# A minibinder against a Cellulophaga PD-(D/E)XK nuclease family protein

The starting design was a 64-residue minibinder set against a PD-(D/E)XK nuclease family protein from Cellulophaga. All structures and effects described here came from computational prediction, and real binding may differ.

Target sequence: MNLPSFFEDDSKKINFKEAVDFYMSWTISCADKKYKNANKKVYNCARSILAKLLYFEHANGLSFSNIEVKKRFKNIDLWIELTVNEQEYALIIENKIDAKVHKDQLTQYQKIVEKHYNNKPQIIIEYVLLCPIPDLCKKNNSLHIATDFNYLSLKDISDVLKLKKTENQLFDEFWFNWIMKGK

Starting binder sequence: MKLTFEFQGETVTFEITPDRPFQALFDFFDFYAENGSDDEEVKDELNDIISKLFQAVKEFVESQ

In silico complex, binder last:
């Protein structure tokens, strides 16, 4: 089985934020256990990244399955549904590249997500405020405490990676050549 | 393959190569970090560039 396709939208104009969302969506999808043998290095790296996004200490003993990534669903940048072992999770990521994050926006997103899962009280919901370019987002850090969204940079996420190369160009150019080596 | 764009009256060039086909996108991300602003015209220009650049990378990768 091959790794998931990266280029799934076939004619849409995209902006900078959406380009980053494509990389995050692809990386998260690579952690699904059905891709365990597609590329073992990418799979294990993606599992470490997803465990970090879900606030686990490490991926050991975790099995990720049924990963579904919804982009811009209900105006939220990335809305991921998955199973961790036998527990249903929702991972909600707001991707902020601009200087300003408003507390009211994040609070409204939490209300939307809670309403969506009103009939599913067993689901565990995790919230991430992703800042892909730290220099542009430095002044926004004060808003994170007022909601369940917690701040993570791409560098913070990449720190869980122990390898320096997977031999997959898409993964290596983003995570090892750009994020870890300079940006 | 080199792609040249105009941004704020100046030219900027990105290169797509077979050994690092995605590098042009990350060069643009660095460019965005240095040149981004709250000005809507600046945002529109940058978003036009990334839209074209992303499509060019997609076409290059898919032709290999």
């Amino acid at each position: 089985m091959n790794l998931p396709s990266f280029f799934e939208d076939d004619s849409k104009k995209i902006n900078f934020k959406e380009a980053v969302d494509f990389y995050m969506s692809w990386t998260i999808s690579c952690a699904d256990k059905k891709y365990k043998n597609a590329n073992k290095k990418v799979y294990n790296c993606a599992r470490s990244i997803l465990a970090k996004l879900l606030y686990f200490e490490h991926a050991n003993g975790l099995s990720f399955s049924n990963i579904e990534v919804k982009k811009r669903f209900k105006n939220i940048d990335l809305w991921i549904e998955l199973t961790v072992n036998e527990q249903e999770y929702a991972l909600i990521i707001e991707n902020k590249i601009d200087a300003k994050v408003h507390k009211d926006q994040l609070t409204q997103y939490q209300k939307i997500v809670e309403k969506h899962y009103n009939n599913k009280p067993q689901i565990i919901i995790e919230y991430v405020l992703l800042c892909p370019i730290p220099d542009l987002c430095k002044k926004n850090n004060s808003l994170h405490i007022a909601t369940d969204f917690n701040y993570l940079s791409l560098k913070d996420i990449s720190d869980v990676l122990k390898l320096k190369k997977t031999e997959n160009q898409l993964f290596d150019e983003f995570w090892f050549n750009w994020i870890m080596k300079g940006k | 393959m080199k792609l040249t764009f105009e941004f704020q009256g100046e030219t900027v060039t990105f290169e797509i190569t077979p050994d690092r086909p995605f590098q042009a996108l990350f060069d643009f991300f660095d460019f965005y970090a240095e040149n981004g602003s709250d000005d809507e015209e600046v945002k529109d220009e940058l978003n036009d560039i990334i839209s074209k650049l992303f499509q060019a990378v997609k076409e290059f990768v898919e032709s290999q």

The binder lay on the target with two helices and a loop. The loop's backbone hydrogen-bonded to target Gln169. The first helix ran from target Leu170 and Glu173, past Trp178, to Phe16 and Ile133, presenting a series of aromatic side chains. The second followed the target's N-terminal stretch from Phe6 to Phe22.

Each candidate carried one or more swaps in the binder and was compared with the reference, the best design up to that point. Swaps were carried forward only when a candidate became the new reference.

## 1. Pro21Gln

Binder Pro21, at the start of the first helix, rested against target Gln169. Predicted affinity with Pro21Gln fell far below that of the reference.

The candidate could not be placed reliably on the target. Proline restricts the backbone and often suits the first turn of a helix, so the flexible glutamine may have loosened this end of the interface.

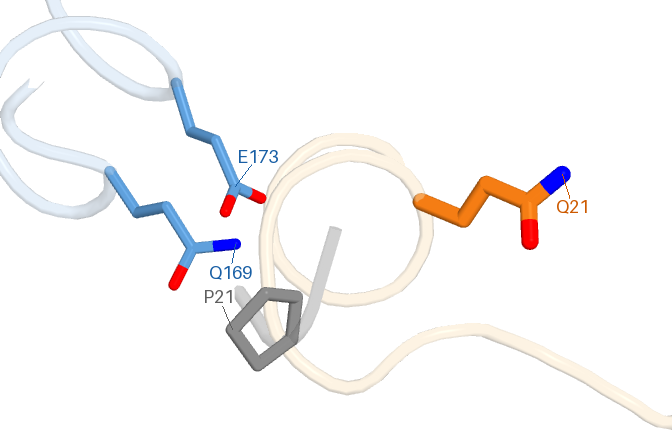
Pro21Gln is overlaid on the earlier design's pose near target Gln169 and Glu173, with the old side chain gray, the new one orange and target residues blue. Each close-up shows one of several predicted models, with close polar atoms joined by dashes; only those that persist from model to model count as bonds in the text.

## 2. Tyr32Gln

Farther along the first helix, binder Tyr32 lay against target Phe16 and Ile97. For the Tyr32Gln candidate, computed binding was much weaker than for the reference.

No dependable binding arrangement emerged. A polar amide was probably a poor substitute for a broad ring between these hydrophobic neighbours.

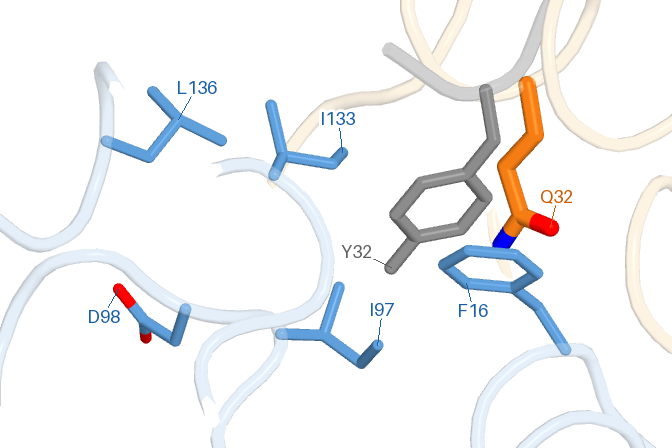
Tyr32Gln is shown with target Phe16, Ile97, Asp98, Ile133 and Leu136.

## 3. Arg20Thr

Arg20, in the binder's loop, only grazed target Gln169, Glu173 and Asn177. Compared with the reference, the binder carrying Arg20Thr showed essentially no change in predicted affinity.

Threonine settled against target Glu173. The arginine had formed no firm interaction in this design, so there was apparently little to lose. The reference kept Arg20.

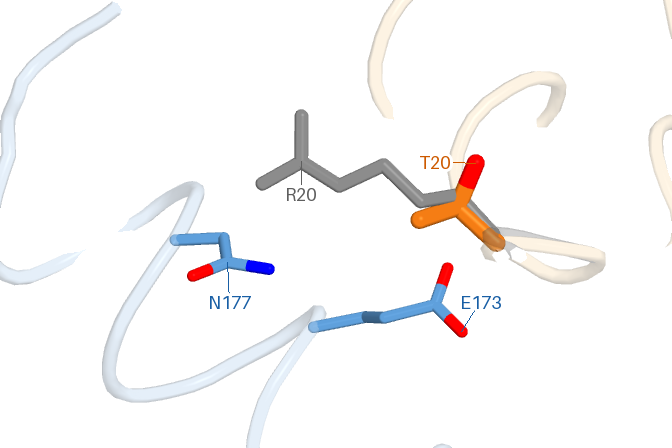
Arg20Thr is shown beside target Glu173 and Asn177.

## 4. Phe22Met

Binder Phe22, early in the first helix, sat among target Phe7, Gln169, Leu170 and Glu173, and its backbone hydrogen-bonded to Glu173. With Phe22Met, modelled binding deteriorated.

Methionine kept the hydrogen bond and the contact with target Leu170, but exchanged Phe7 and Gln169 for Phe6 and Tyr23. Hydrophobicity alone seemed insufficient, and a flat, rigid ring probably fitted this site better than a flexible chain.

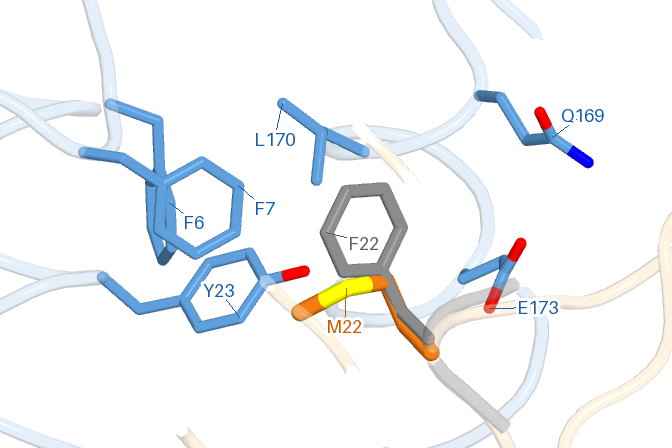
Phe22Met is shown among target Phe6, Phe7, Tyr23, Gln169, Leu170 and Glu173.

## 5. Phe22Tyr and Gln23Lys

This candidate changed the same binder ring, which lay by target Phe7 and Leu170, together with Gln23, whose backbone also hydrogen-bonded to target Glu173. Binding under the paired swaps was predicted to improve, and the candidate became the reference.

Tyr22 kept the phenylalanine's neighbours, and Lys23 leaned on target Glu173, although both backbone hydrogen bonds disappeared. Elsewhere, binder Arg20 formed a salt bridge with Glu173, and binder Phe29 reached target Tyr23. Retaining a ring while bringing positive charge to the glutamate may have helped, but neither swap could be credited alone.

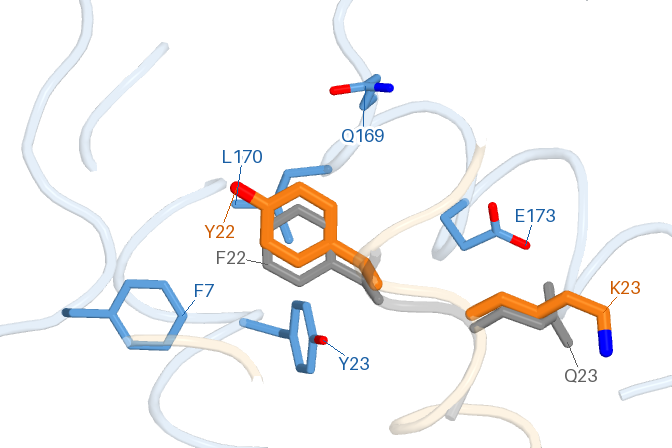
Phe22Tyr and Gln23Lys are shown with target Phe7, Tyr23, Gln169, Leu170 and Glu173.

## 6. Arg20Lys

Binder Arg20 now held a salt bridge to target Glu173. The computed verdict on Arg20Lys was that it destabilized binding.

Lysine only brushed target Gln169 and Glu173. The backbone hydrogen bonds from binder positions 22 and 23 returned, but Lys23 no longer leaned on Glu173, and Phe29 lost target Tyr23. Once engaged, arginine's forked guanidinium group apparently offered a grip that lysine's charge did not reproduce.

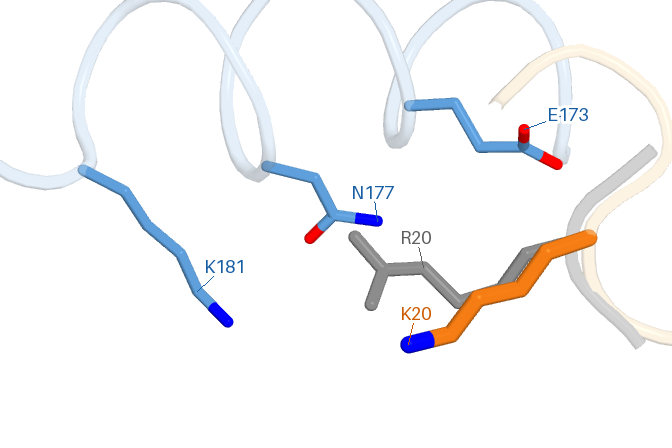
Arg20Lys is shown near target Glu173, Asn177 and Lys181.

## 7. Arg20Tyr and Asn47His

The salt-bridging Arg20 was swapped along with Asn47 of the binder's second helix, which touched target Asn15 and hydrogen-bonded to the backbone of Phe16. Predicted affinity declined steeply from the reference.

The model found no convincing placement. Tyrosine could not form the salt bridge, and the bulkier histidine may have missed the backbone hydrogen bond. Their separate shares of the loss remained unknown.

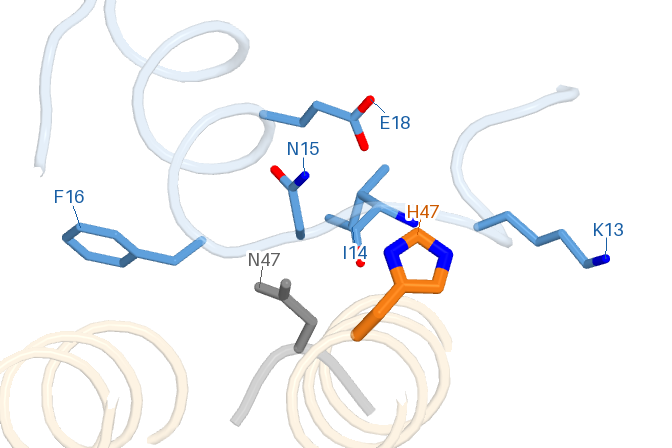
Asn47His is shown with target Lys13, Ile14, Asn15, Phe16 and Glu18.

## 8. Arg20Lys, Phe26Ser and Lys43Tyr

In the binder, Arg20 paired with target Glu173, while Phe26 in the first helix lay among target Tyr23, Glu173, Phe174 and Trp178. Lys43, in the second helix, skimmed target Asp98. This candidate's computed binding was stronger than that of the reference, which it replaced.

Ser26 hydrogen-bonded to target Glu173, Tyr43 rested on Asp98, and Lys20 only grazed Gln169. Binder Phe29 gained target Phe174 while losing Val20, and binder Phe28 eased away from target Phe16. The small serine may have given the glutamate a new partner and left room for Phe29. Because Arg20Lys alone had been unfavorable, the gain probably involved one or both of the other swaps.

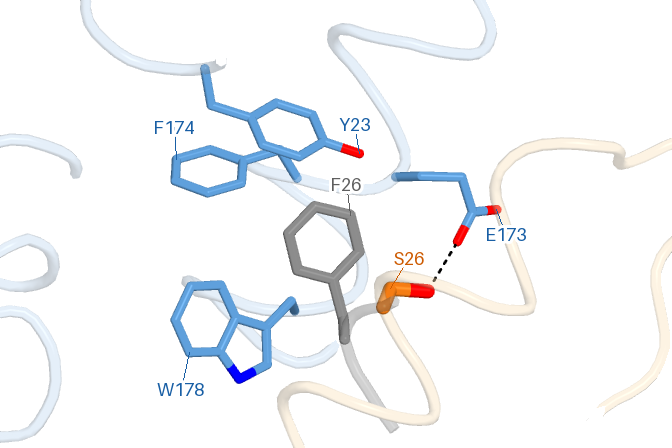
Phe26Ser is shown among target Tyr23, Glu173, Phe174 and Trp178.

## 9. Phe54Lys and Glu62Asp

In the binder's second helix, Phe54 nestled among target Phe6, Phe7, Ile14, Ala19 and Phe22, whereas Glu62 had only a glancing contact with Phe7. Relative to the reference, the candidate showed a severe loss of predicted affinity.

Its position on the target became uncertain. Burying a lysine charge in a hydrophobic pocket was the likelier cause, although the two swaps were not tested apart.

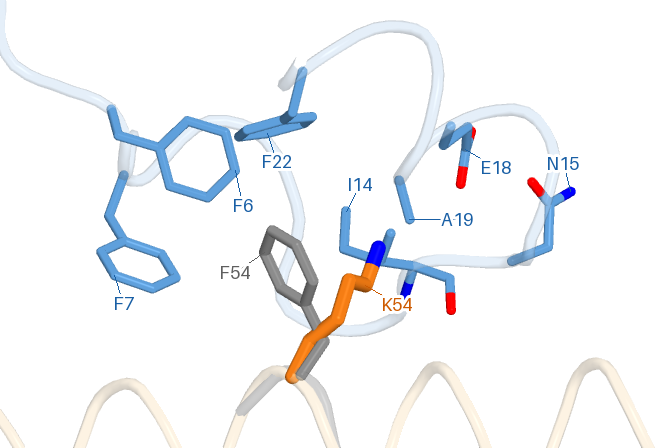
Phe54Lys is overlaid on the earlier design's pose with target Phe6, Phe7, Ile14, Asn15, Glu18, Ala19 and Phe22.

## 10. Leu25Phe and Phe28His

In the binder's first helix, Leu25 touched target Tyr23, and Phe28 lightly met target Phe16. With both swaps, modelled binding deteriorated sharply.

Phe25 reached target Phe6 and Phe7 as well as Tyr23, while His28 made no lasting contact. These contacts did not explain so large a drop. Crowding by the new phenylalanine or disturbance of the binder's own core were possibilities.

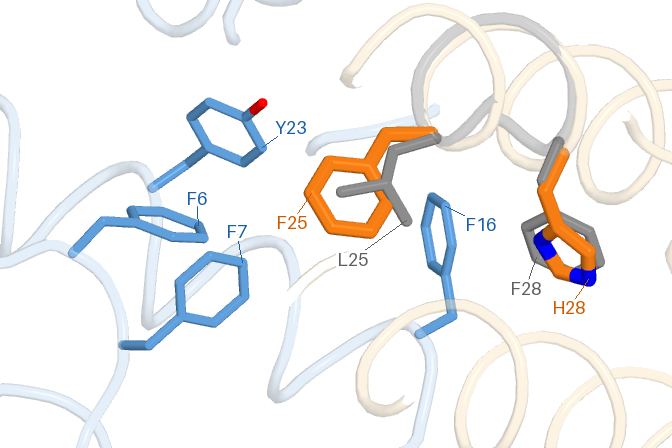
Leu25Phe and Phe28His are shown with target Phe6, Phe7, Phe16 and Tyr23.

## 11. Tyr32Phe

In the current reference, binder Tyr32 lay against target Phe16 and Ile133. Binding under Tyr32Phe was predicted to be preserved, and the reference stood.

Phenylalanine kept the same partners. Taken with the glutamine candidate, this suggested that the ring mattered here and the hydroxyl was dispensable.

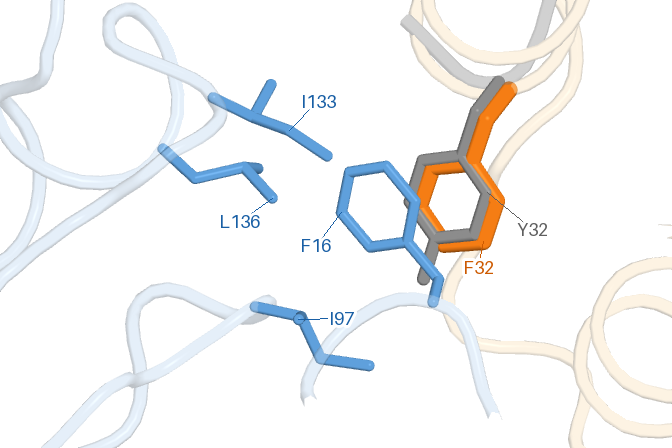
Tyr32Phe is shown with target Phe16, Ile97, Ile133 and Leu136.

## 12. Pro21Ile, Ile50Phe and Phe54Met

Binder Pro21 now only brushed target Gln169. In the second helix, Ile50 met target Asn15 and Phe16, and Phe54 filled the pocket lined by target Phe6, Phe7, Ile14, Ala19 and Phe22. Together, the swaps were computed to be strongly destabilizing for binding.

No trustworthy complex resulted. Losing the proline, enlarging residue 50 and removing the pocket's ring were all plausible causes that this candidate could not separate.

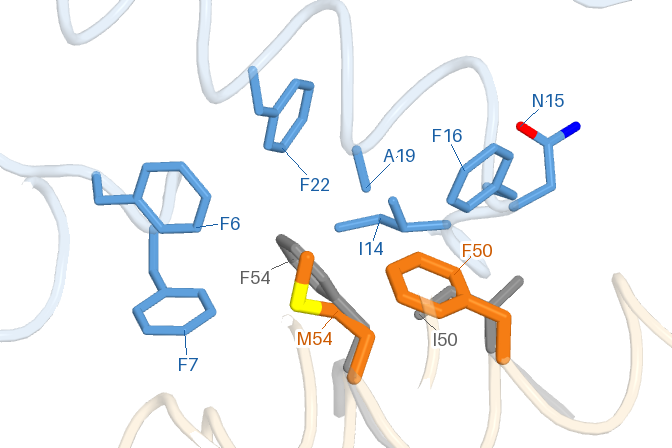
Phe54Met and Ile50Phe are shown with target Phe6, Phe7, Ile14, Asn15, Phe16, Ala19 and Phe22.

## 13. Lys52Glu

Lys52, in the binder's second helix, had no consistent contact with the target. Predicted affinity with Lys52Glu did not depart appreciably from the reference.

The glutamate also stayed clear of the target, which probably explained why a charge reversal was tolerated. The swap was not retained.

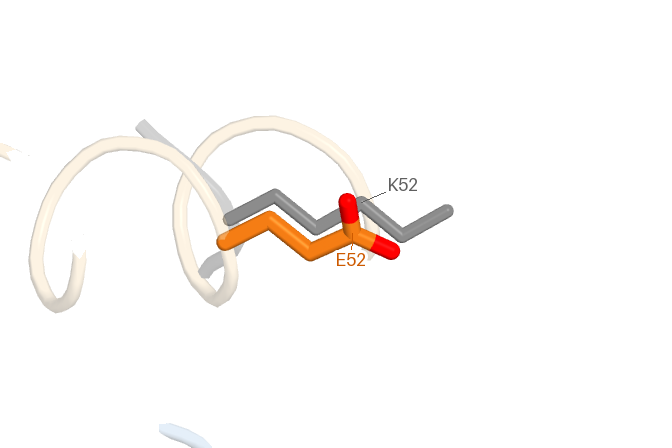
Lys52Glu is shown with no target residue near enough to be drawn.

## 14. Ile50Leu

Binder Ile50 rested against target Asn15 and Phe16. For the Ile50Leu candidate, computed binding was on par with the reference, which stayed in place.

Leucine met the same residues, although binder Leu25 lost its contact with target Tyr23. An aliphatic side chain of equal size seemed to serve despite its different branching.

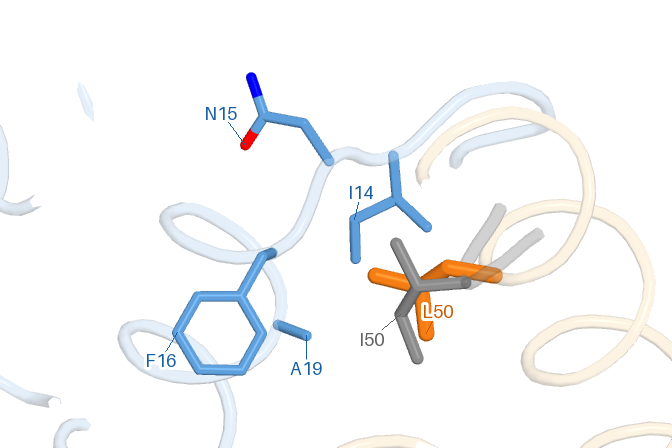
Ile50Leu is shown with target Ile14, Asn15, Phe16 and Ala19.

## 15. Lys23Gln

Binder Lys23 leaned on target Glu173, and this swap restored the starting residue. Compared with the reference, the candidate showed a gain in predicted affinity and became the new reference.

Gln23 kept the contact with target Glu173. Binder Lys20 settled onto target Gln169, while Tyr22 reached target Phe6 and formed a backbone hydrogen bond to Gln169 as binder Asp19 lost its own. The benefit may have come from this reseating of the helix end. Positive charge at position 23 was evidently unnecessary in this setting.

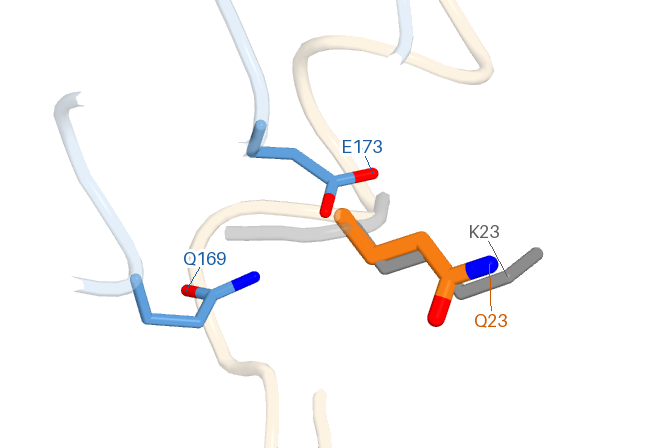
Lys23Gln is shown beside target Gln169 and Glu173.

## 16. Tyr22Glu, Phe29Leu and Tyr43Met

Binder Tyr22 contacted target Phe6, Phe7, Gln169, Leu170 and Glu173. Binder Phe29 spanned target Phe16, Ala19, Tyr23, Phe174 and Trp178, while Tyr43 had no stable partner on the target. With all three swaps, modelled binding deteriorated drastically.

The binder could no longer be positioned with any certainty. Glutamate would bring negative charge beside target Glu173 and into largely hydrophobic surroundings, and leucine would cover less surface than Phe29. Either could have contributed, but no swap was isolated.

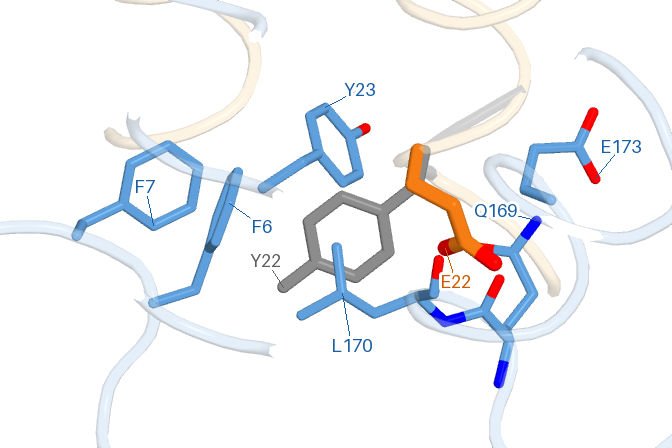
Tyr22Glu is overlaid on the earlier design's pose with target Phe6, Phe7, Tyr23, Gln169, Leu170 and Glu173.

## 17. Asp30Ala and Tyr32Phe

In the binder's first helix, Asp30 hydrogen-bonded to target Trp178, and Tyr32 touched target Phe16, Ile97, Ile133 and Leu136. Binding under these swaps was predicted to remain about the same, so neither was kept.

Ala30 only grazed target Trp178, and Phe32 retained Phe16 and Ile133. Binder Tyr43 picked up target Ile97, while Ile50 lost target Ala19. Since Tyr32Phe alone had been neutral earlier, the Asp30 hydrogen bond probably contributed little.

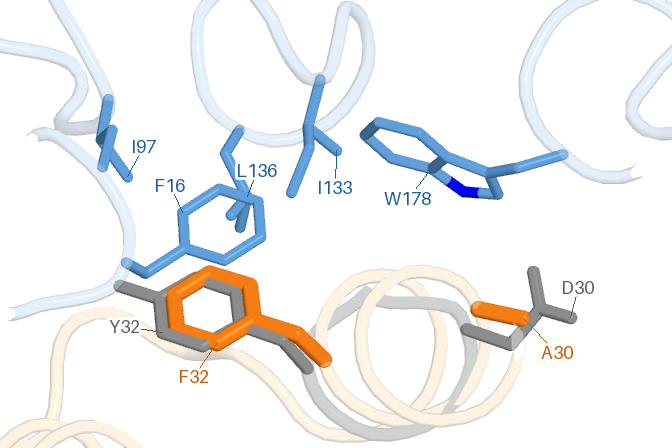
Tyr32Phe and Asp30Ala are shown with target Phe16, Ile97, Ile133, Leu136 and Trp178.

## The final design

Candidate 15 was the best overall. It differed from the start by Arg20Lys, Phe22Tyr, Phe26Ser and Lys43Tyr. Its predicted binding was far stronger than the starting design's, and its interface was modelled with confidence.

Final binder sequence: MKLTFEFQGETVTFEITPDKPYQALSDFFDFYAENGSDDEEVYDELNDIISKLFQAVKEFVESQ

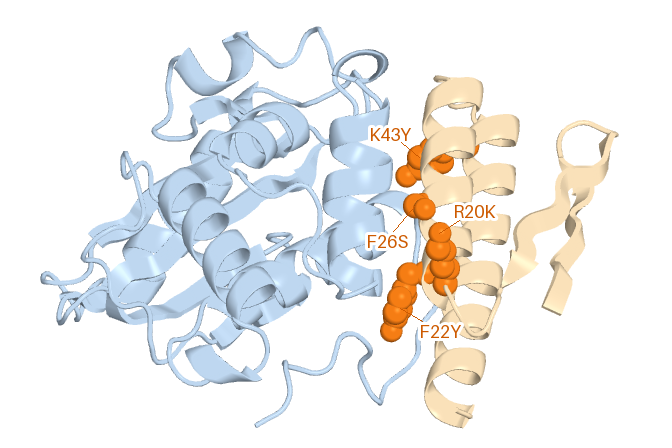
The final complex is shown with the target pale blue, the binder pale orange and the side chains that differ from the start as orange spheres.

## What this target asked of a binder

The predictions favored aromatic side chains along the target's hydrophobic surface. Binder position 22 suited a ring beside target Phe7 and Leu170, and position 32 accepted tyrosine or phenylalanine against target Phe16. Binder Phe29 and Phe54 made broad hydrophobic contacts and appeared worth keeping, although they were changed only alongside other residues. Position 50 took isoleucine or leucine.

Around target Gln169 and Glu173, the predictions favored Pro21 at the start of the binder's helix and a neutral Gln23. The best design also offered Glu173 a hydrogen bond from Ser26, whose individual value was not established. Position 20 depended on context, with arginine preferred over lysine while it held a salt bridge. Binder Asn47 supplied a hydrogen bond to the target's backbone, whereas positions 30 and 52 appeared tolerant.

The predictions argued against replacing Pro21, or trading the rings for methionine at position 22 or glutamine at 32. Less certainly, because the evidence came from combined swaps, they disfavored charges at positions 22 and 54 and added bulk at 25, 47 and 50.